The binder covers a face of a Staphylococcaceae acylphosphatase where a helix lies alongside the edge of a β-sheet, offering both charged side chains and exposed backbone. The binder is a nanobody (VHH). All structures and binding effects described here are inferred by computation, not observed.

Target sequence: MEAKLITLTGKVQGVGFRYHTKAIADQYGIKGYAKNLTEDVEVFAQGDEPSLAQFTDAVVSGPAPLSRVADYSVESVEPDDDYTNFKTL

Starting design: EVQLVESGGGVVQPGGSLRLSCAASGFTVSLAALYWYRQAAGIERELIASIKSDGFTPFVKSVKGRFTISRDNSENTMYLQMNSLRAEDTGLYYCATRLGDEIFTRADLHWGQGTLVTVSS

This is the structural model for those sequences.
Amino acid sequence: MEAKLITLTGKVQGVGFRYHTKAIADQYGIKGYAKNLTEDVEVFAQGDEPSLAQFTDAVVSGPAPLSRVADYSVESVEPDDDYTNFKTL
Amino acid sequence: EVQLVESGGGVVQPGGSLRLSCAASGFTVSLAALYWYRQAAGIERELIASIKSDGFTPFVKSVKGRFTISRDNSENTMYLQMNSLRAEDTGLYYCATRLGDEIFTRADLHWGQGTLVTVSS
Repeated sequence: MEAKLITLTGKVQGVGFRYHTKAIADQYGIKGYAKNLTEDVEVFAQGDEPSLAQFTDAVVSGPAPLSRVADYSVESVEPDDDYTNFKTL
Repeated sequence: EVQLVESGGGVVQPGGSLRLSCAASGFTVSLAALYWYRQAAGIERELIASIKSDGFTPFVKSVKGRFTISRDNSENTMYLQMNSLRAEDTGLYYCATRLGDEIFTRADLHWGQGTLVTVSS
């Protein structure tokens, strides 16, 4: 079980980003959340290492058709047992 | 047959520069999305830079402003110009492309063999 905190900048709000990110997370069994910040999106994701890598690449490549991720950061963080599914916040 | 061949890796001191090349065959680089991945020892590959078919160039924040990505259509080659190199930039650098326009998956990528960059004083 590994966890990542991903921050995404660009055309990432108002374009279905969090909804499509949840769909991808559910496909790969990823738990956590996608949350709008002031102008960015924060994604907390945890899962097995192969699934988390696939999820991360899909998200930073722009998960929604209208999204355009300009830049991103990915940080390894501690897993959080409180998340049992993937939520949009 | 899709092939990607990286070159340009080497040993450089902190603050130095390198230019990596990714020579492509079997497809036209101007019509494809191309990617640079970096793999440090003991860590899984991370996507650090892309160039989309429309010329959009996303970067991971740790390299933004220091790395630039470009392509030369006459040579069917993508480049990664790496400036202000740091010790944490050390790793194997792979270029990759995906064929088709489906949802991005790592399984659909075509990979090069990798080129080693070592940043040490």

Numbering is sequential along each chain and follows no antibody scheme. In the starting design, CDR2 and the adjoining framework run along the target strand from Arg68 to Ser73, while CDR3 and framework Tyr37 meet the helix around target Asp57. Each variant makes one substitution in the working design, the best so far, and is compared with it.

The first variant changes Arg106 to Ile in CDR3, where the arginine forms a salt bridge with target Asp57 and a backbone hydrogen bond with Gln54. This variant is far less likely to bind, by the model. No reliable binding arrangement emerges, plausibly because a branched hydrocarbon offers nothing to the Asp57 carboxylate.

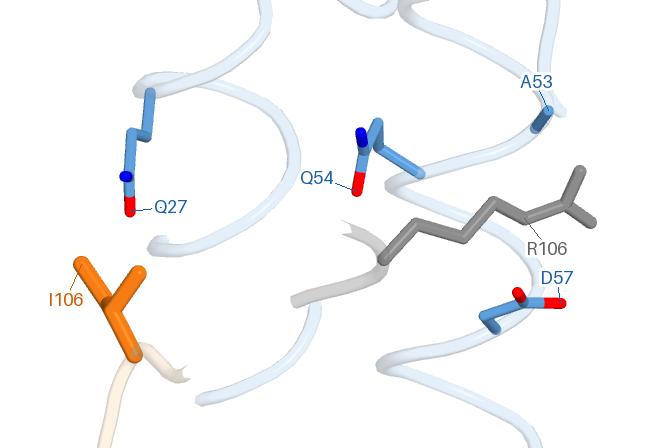
Arg106 to Ile, laid onto the earlier pose, with the old side chain gray, the new one orange, and target Gln27, Ala53, Gln54 and Asp57 blue. Dashes in these pictures mark polar contacts in a single prediction; the discussion ignores those that don't recur across predictions.

In the same loop, Phe104 rests against target Asp57 and Ser61. Changing Phe104 to Pro is computed to be favorable, and the variant becomes the working design. Proline keeps the Ser61 contact, and binder Ile103 now meets target Ala58. The compact, rigid residue may help CDR3 settle against the helix.

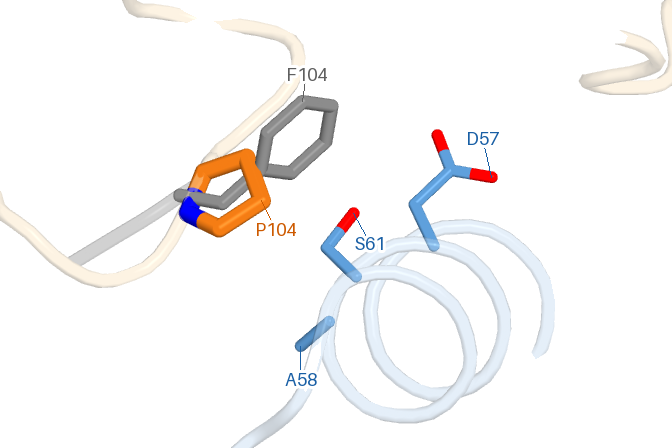
Phe104 to Pro, with target Asp57, Ala58 and Ser61.

Pro58 to Asn alters a CDR2 residue that only grazes target Val69 and Ala70. By the model, the result is far more likely to bind, and it is carried forward. Asn58 hydrogen-bonds to the backbone of target Val60 and Val69 and lies against Ala70. Binder Leu47 and Pro104 gain contact with target Asp57, binder Glu44 moves away from the like charge of target Glu2, and binder Lys61 loses a hydrogen bond to target Thr9. The amide probably helps by tying the binder to helix and strand at once, through bonds a proline ring cannot make.

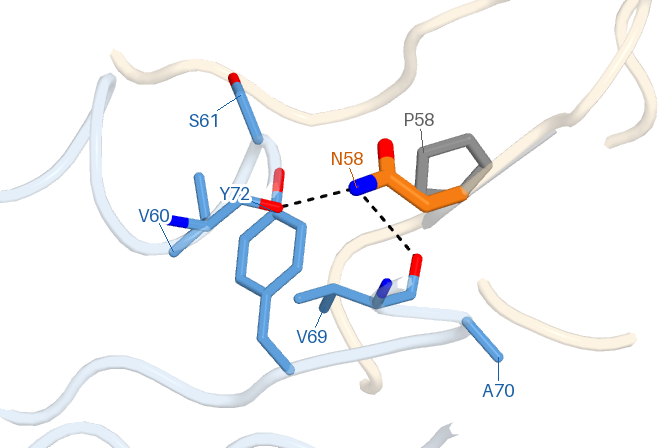
Pro58 to Asn, with target Val60, Ser61, Val69, Ala70 and Tyr72.

The neighboring binder residue, Phe59, pairs backbone to backbone with target Ala70 and Tyr72. The substitution of Phe59 to Met is computed to be unfavorable. The pairing is lost, and methionine merely brushes target Ala70, Asp71 and Tyr72. Since those bonds belong to the main chain, the flexible side chain presumably acts indirectly, holding the backbone less well in an extended shape.

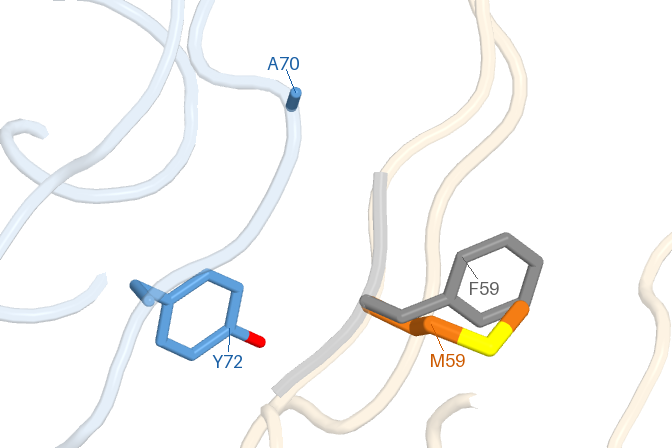
Phe59 to Met, with target Ala70 and Tyr72.

Phe56 to Ile replaces a CDR2 ring that lies over target Arg68 and Val69. The model rates this variant much less likely to bind. Isoleucine reaches only Arg68, and binder Pro104 loses both its contact with target Asp57 and a backbone hydrogen bond to Gln54. A flat ring seems to cover this stretch of strand better than a smaller, branched group.

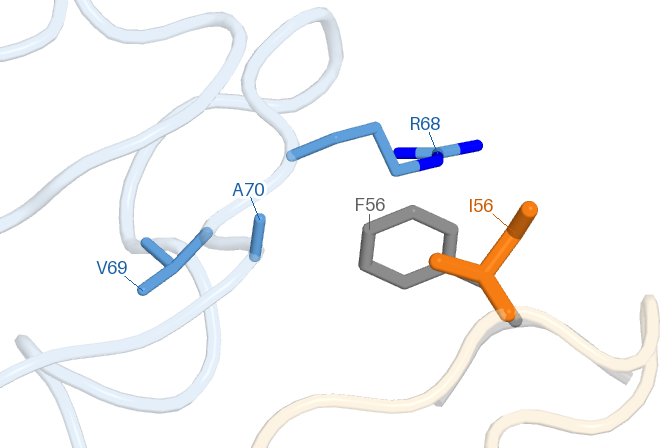
Phe56 to Ile, with target Arg68, Val69 and Ala70.

Also in CDR2, Lys52 donates a hydrogen bond to the backbone of target Ser61. Changing Lys52 to Leu is computed to be strongly unfavorable. Leucine leans on target Arg68 instead, while binder Leu47 parts from target Asp57 and binder Pro104 loses its bond to target Gln54. The likely cost is the amine, which suits the backbone carbonyls exposed at the end of a helix.

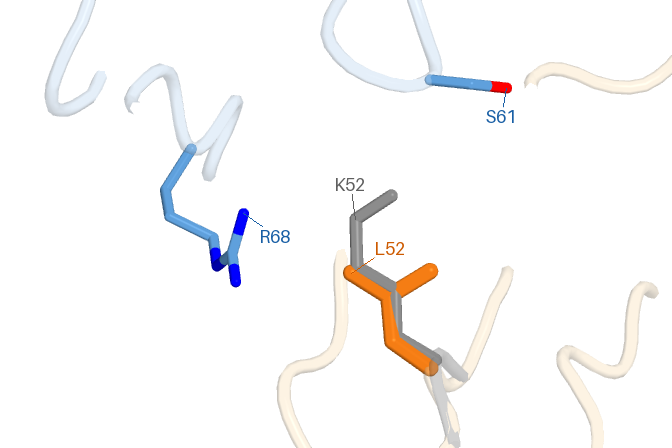
Lys52 to Leu, with target Ser61 and Arg68.

Arg106 to Asn puts a neutral amide at the CDR3 position that bonds to target Asp57 and Gln54. Binding is far less likely, by the model, and the binder cannot be placed with confidence. Asparagine is polar, but it may be too short to engage Asp57 from here.

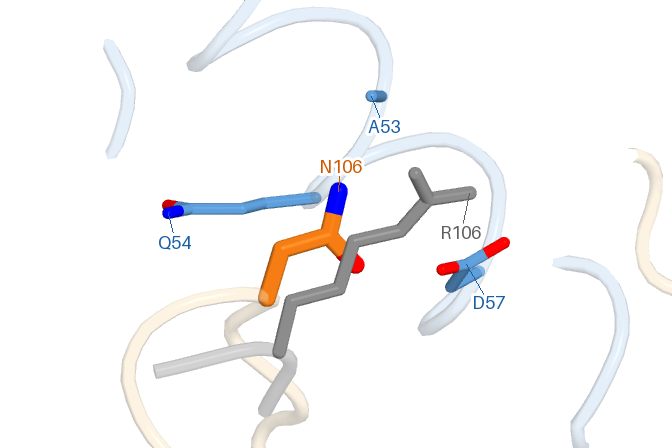
Arg106 to Asn, with target Ala53, Gln54 and Asp57.

Arg106 to His offers an imidazole ring in place of the same partner of target Asp57 and Gln54. The substitution is computed to be highly unfavorable. Histidine makes only glancing contact with target Tyr28. Binder Asn58 gains contact with target Tyr72, but binder Pro104 loses its bond to target Gln54. In this working design, histidine apparently cannot keep the loop anchored at Asp57.

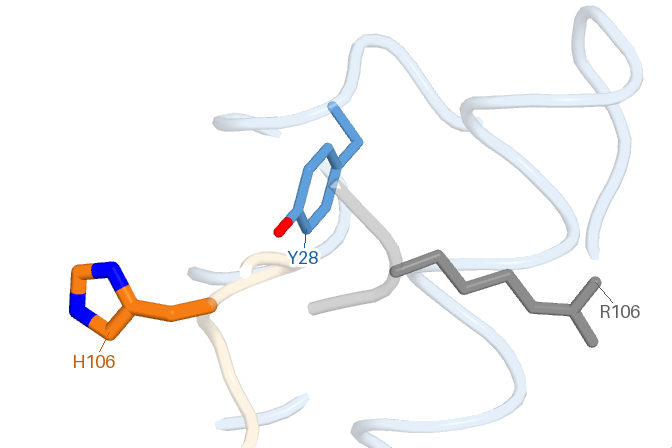
Arg106 to His, with the old binder laid onto the new pose and target Tyr28 drawn.

Binder Pro104 sits against target Asp57 in the working design and makes a backbone hydrogen bond to Gln54. With Pro104 to Val, the nanobody is less likely to bind, by the model. Valine keeps the Asp57 contact, and binder Arg106 also presses against that residue, but the bond from position 104 is gone. As the two side chains are similar in size, proline's restraint on the backbone may be what matters.

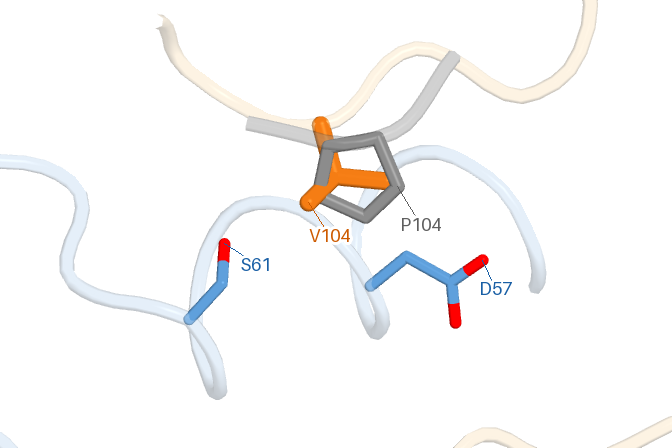
Pro104 to Val, with target Asp57 and Ser61.

Lys52 to His exchanges the binder amine that reaches the backbone of target Ser61 for a polar ring. It is computed to be unfavorable by a wide margin, and no dependable complex is predicted. Histidine can donate a hydrogen bond, but it is shorter and mostly uncharged, so it probably cannot stand in for lysine.

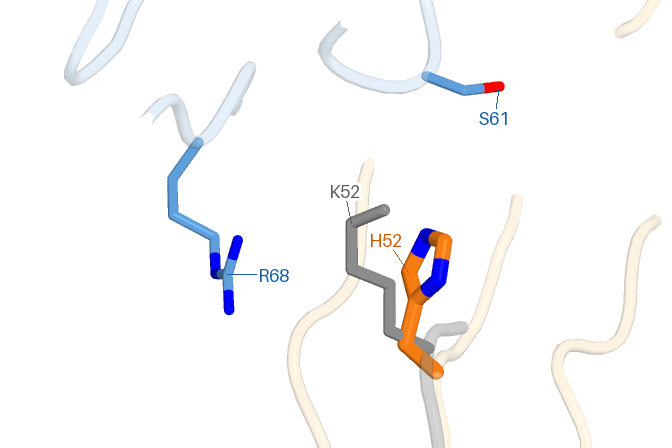
Lys52 to His, laid onto the earlier pose, with target Ser61 and Arg68.

Asn58 to Gln lengthens by one methylene the binder side chain that bonds to target Val60 and Val69 and touches Ala70. The variant is much less likely to bind, by the model. Glutamine nevertheless keeps all these contacts and adds target Tyr72, so the local contacts do not explain the result. Farther away, binder Leu47 and Pro104 leave target Asp57, Pro104 trades its bond with target Gln54 for contact with Ser61, and binder Arg106 settles against Gln54. Accommodating the longer side chain may shift the binder on the helix.

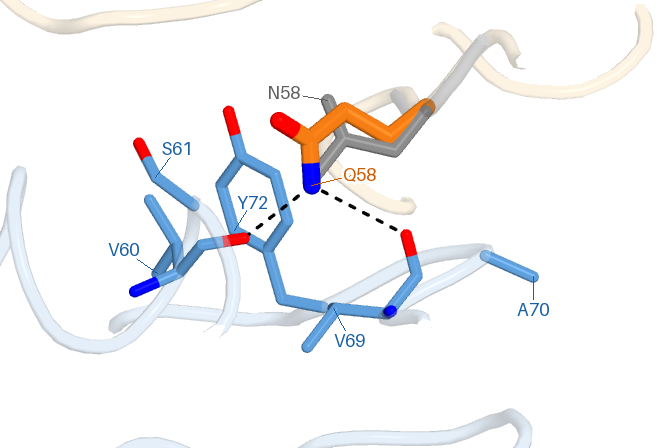
Asn58 to Gln, with target Val60, Ser61, Val69, Ala70 and Tyr72.

Phe56 to Trp enlarges the binder ring that covers target Arg68 and Val69. The computed effect is strongly unfavorable, with no well-defined placement on the target. Together with the isoleucine variant, this suggests that the site selects for size and shape as well as hydrophobicity.

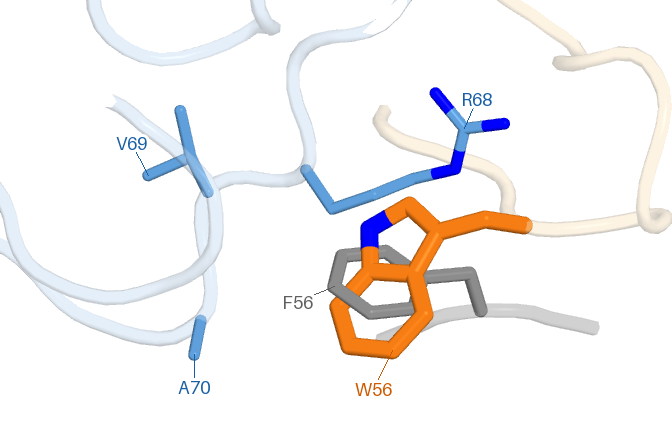
Phe56 to Trp, with target Arg68, Val69 and Ala70.

Phe59 to Ile places a β-branched residue where the binder backbone pairs with target Ala70 and Tyr72. By the model, this variant is about as likely to bind, and the working design keeps phenylalanine. The pairing survives. Binder Asn58, Lys61 and Arg106 gain contacts with target Tyr72, Thr9 and Gln54, respectively, while binder Pro104 loses its bond to Gln54. Isoleucine favors extended strands, which may be why it is tolerated where methionine is not.

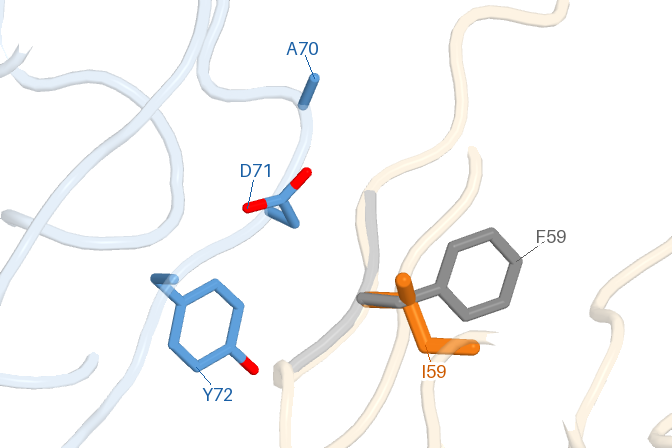
Phe59 to Ile, with target Ala70, Asp71 and Tyr72.

Arg98 to Asn changes a CDR3 residue that has no lasting contact with the target. The substitution is computed to be favorable and enters the working design. Asn98 makes no lasting contact either, but binder Asn58 gains target Tyr72, and binder Pro104 shifts from target Asp57 to Ser61. The contacts give no direct explanation, though an effect on loop shape or charge is possible.

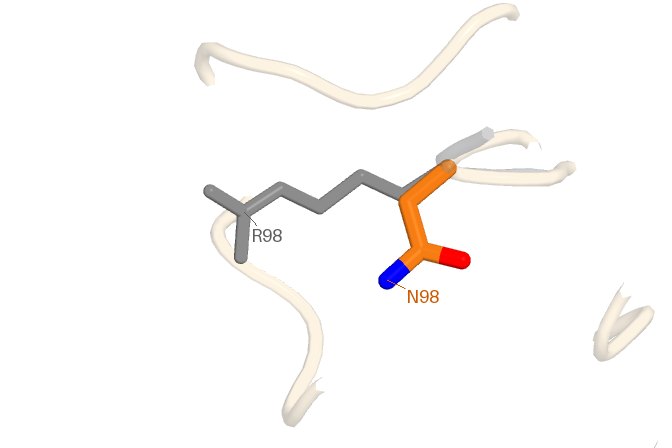
Arg98 to Asn, with no target residue near enough to be drawn.

Binder Asn58 now touches target Tyr72 while bonding to the backbone of Val60 and Val69. Changing Asn58 to Phe makes binding far less likely, by the model, and leaves the binder's position uncertain. A phenyl ring cannot make the amide's hydrogen bonds and is probably too bulky for the space between helix and strand.

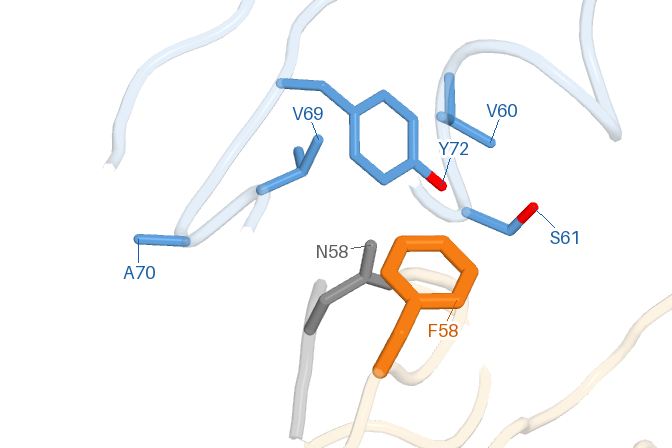
Asn58 to Phe, with target Val60, Ser61, Val69, Ala70 and Tyr72.

Arg106 to His recurs, now alongside binder Asn98, with the arginine still bonded to target Asp57 and Gln54. Here it is computed to be roughly neutral, and the working design is unchanged. Histidine lies against target Ala53 and Gln54, keeps the backbone bond to Gln54 and hydrogen-bonds to Asp57. Binder Pro104 regains target Asp57, while binder Asn58 loses target Tyr72. A hydrogen bond with added packing can apparently replace the salt bridge, but the contrast with the earlier histidine variant suggests that this depends on residue 98.

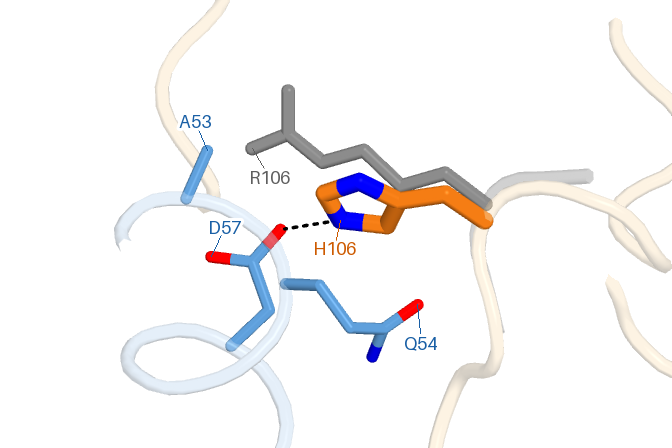
Arg106 to His, with target Ala53, Gln54 and Asp57.

Arg106 to Glu reverses the charge of the binder residue that engages target Asp57 and Gln54. The model finds this variant far less likely to bind and gives it no credible bound position. Repulsion between the new carboxylate and Asp57 is the probable cause.

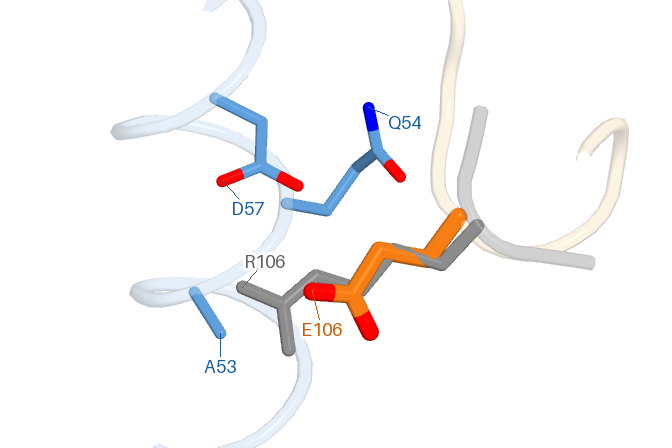
Arg106 to Glu, laid onto the earlier pose, with target Ala53, Gln54 and Asp57.

The best design overall carries Pro58 to Asn, Arg98 to Asn and Phe104 to Pro. By the model it is far more likely to bind than the starting design, and its interface is predicted with confidence.

Final design: EVQLVESGGGVVQPGGSLRLSCAASGFTVSLAALYWYRQAAGIERELIASIKSDGFTNFVKSVKGRFTISRDNSENTMYLQMNSLRAEDTGLYYCATNLGDEIPTRADLHWGQGTLVTVSS

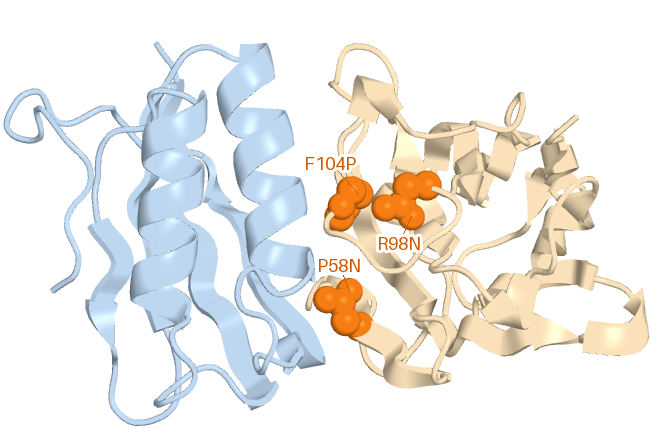
The final complex, with the target pale blue, the binder pale orange and the side chains that differ from the start as orange spheres.

The predictions favor a binder that holds the target's strand edge and helix together. Along the strand, they favor phenylalanine at binder position 56, a strand-compatible phenylalanine or isoleucine at 59 to preserve backbone pairing, and the short amide of asparagine at 58 to link target Val60 and Val69. Salt bridges from binder Asp54 to target Arg68 and from binder Lys61 and Lys64 to target Asp71 support the modelled interface, as do binder Tyr37 and Leu47 against target Asp57, although no variant tests them.

On the helix side, the predictions favor lysine at binder position 52, proline at 104 and a partner for target Asp57 at 106. Arginine fills that last role, and histidine matches it only alongside Asn98, which is itself preferred to arginine without a direct contact. The predictions argue against acidic, aliphatic or short amide side chains at 106, leucine or histidine at 52, isoleucine or tryptophan at 56, methionine at 59, and proline or larger side chains at 58.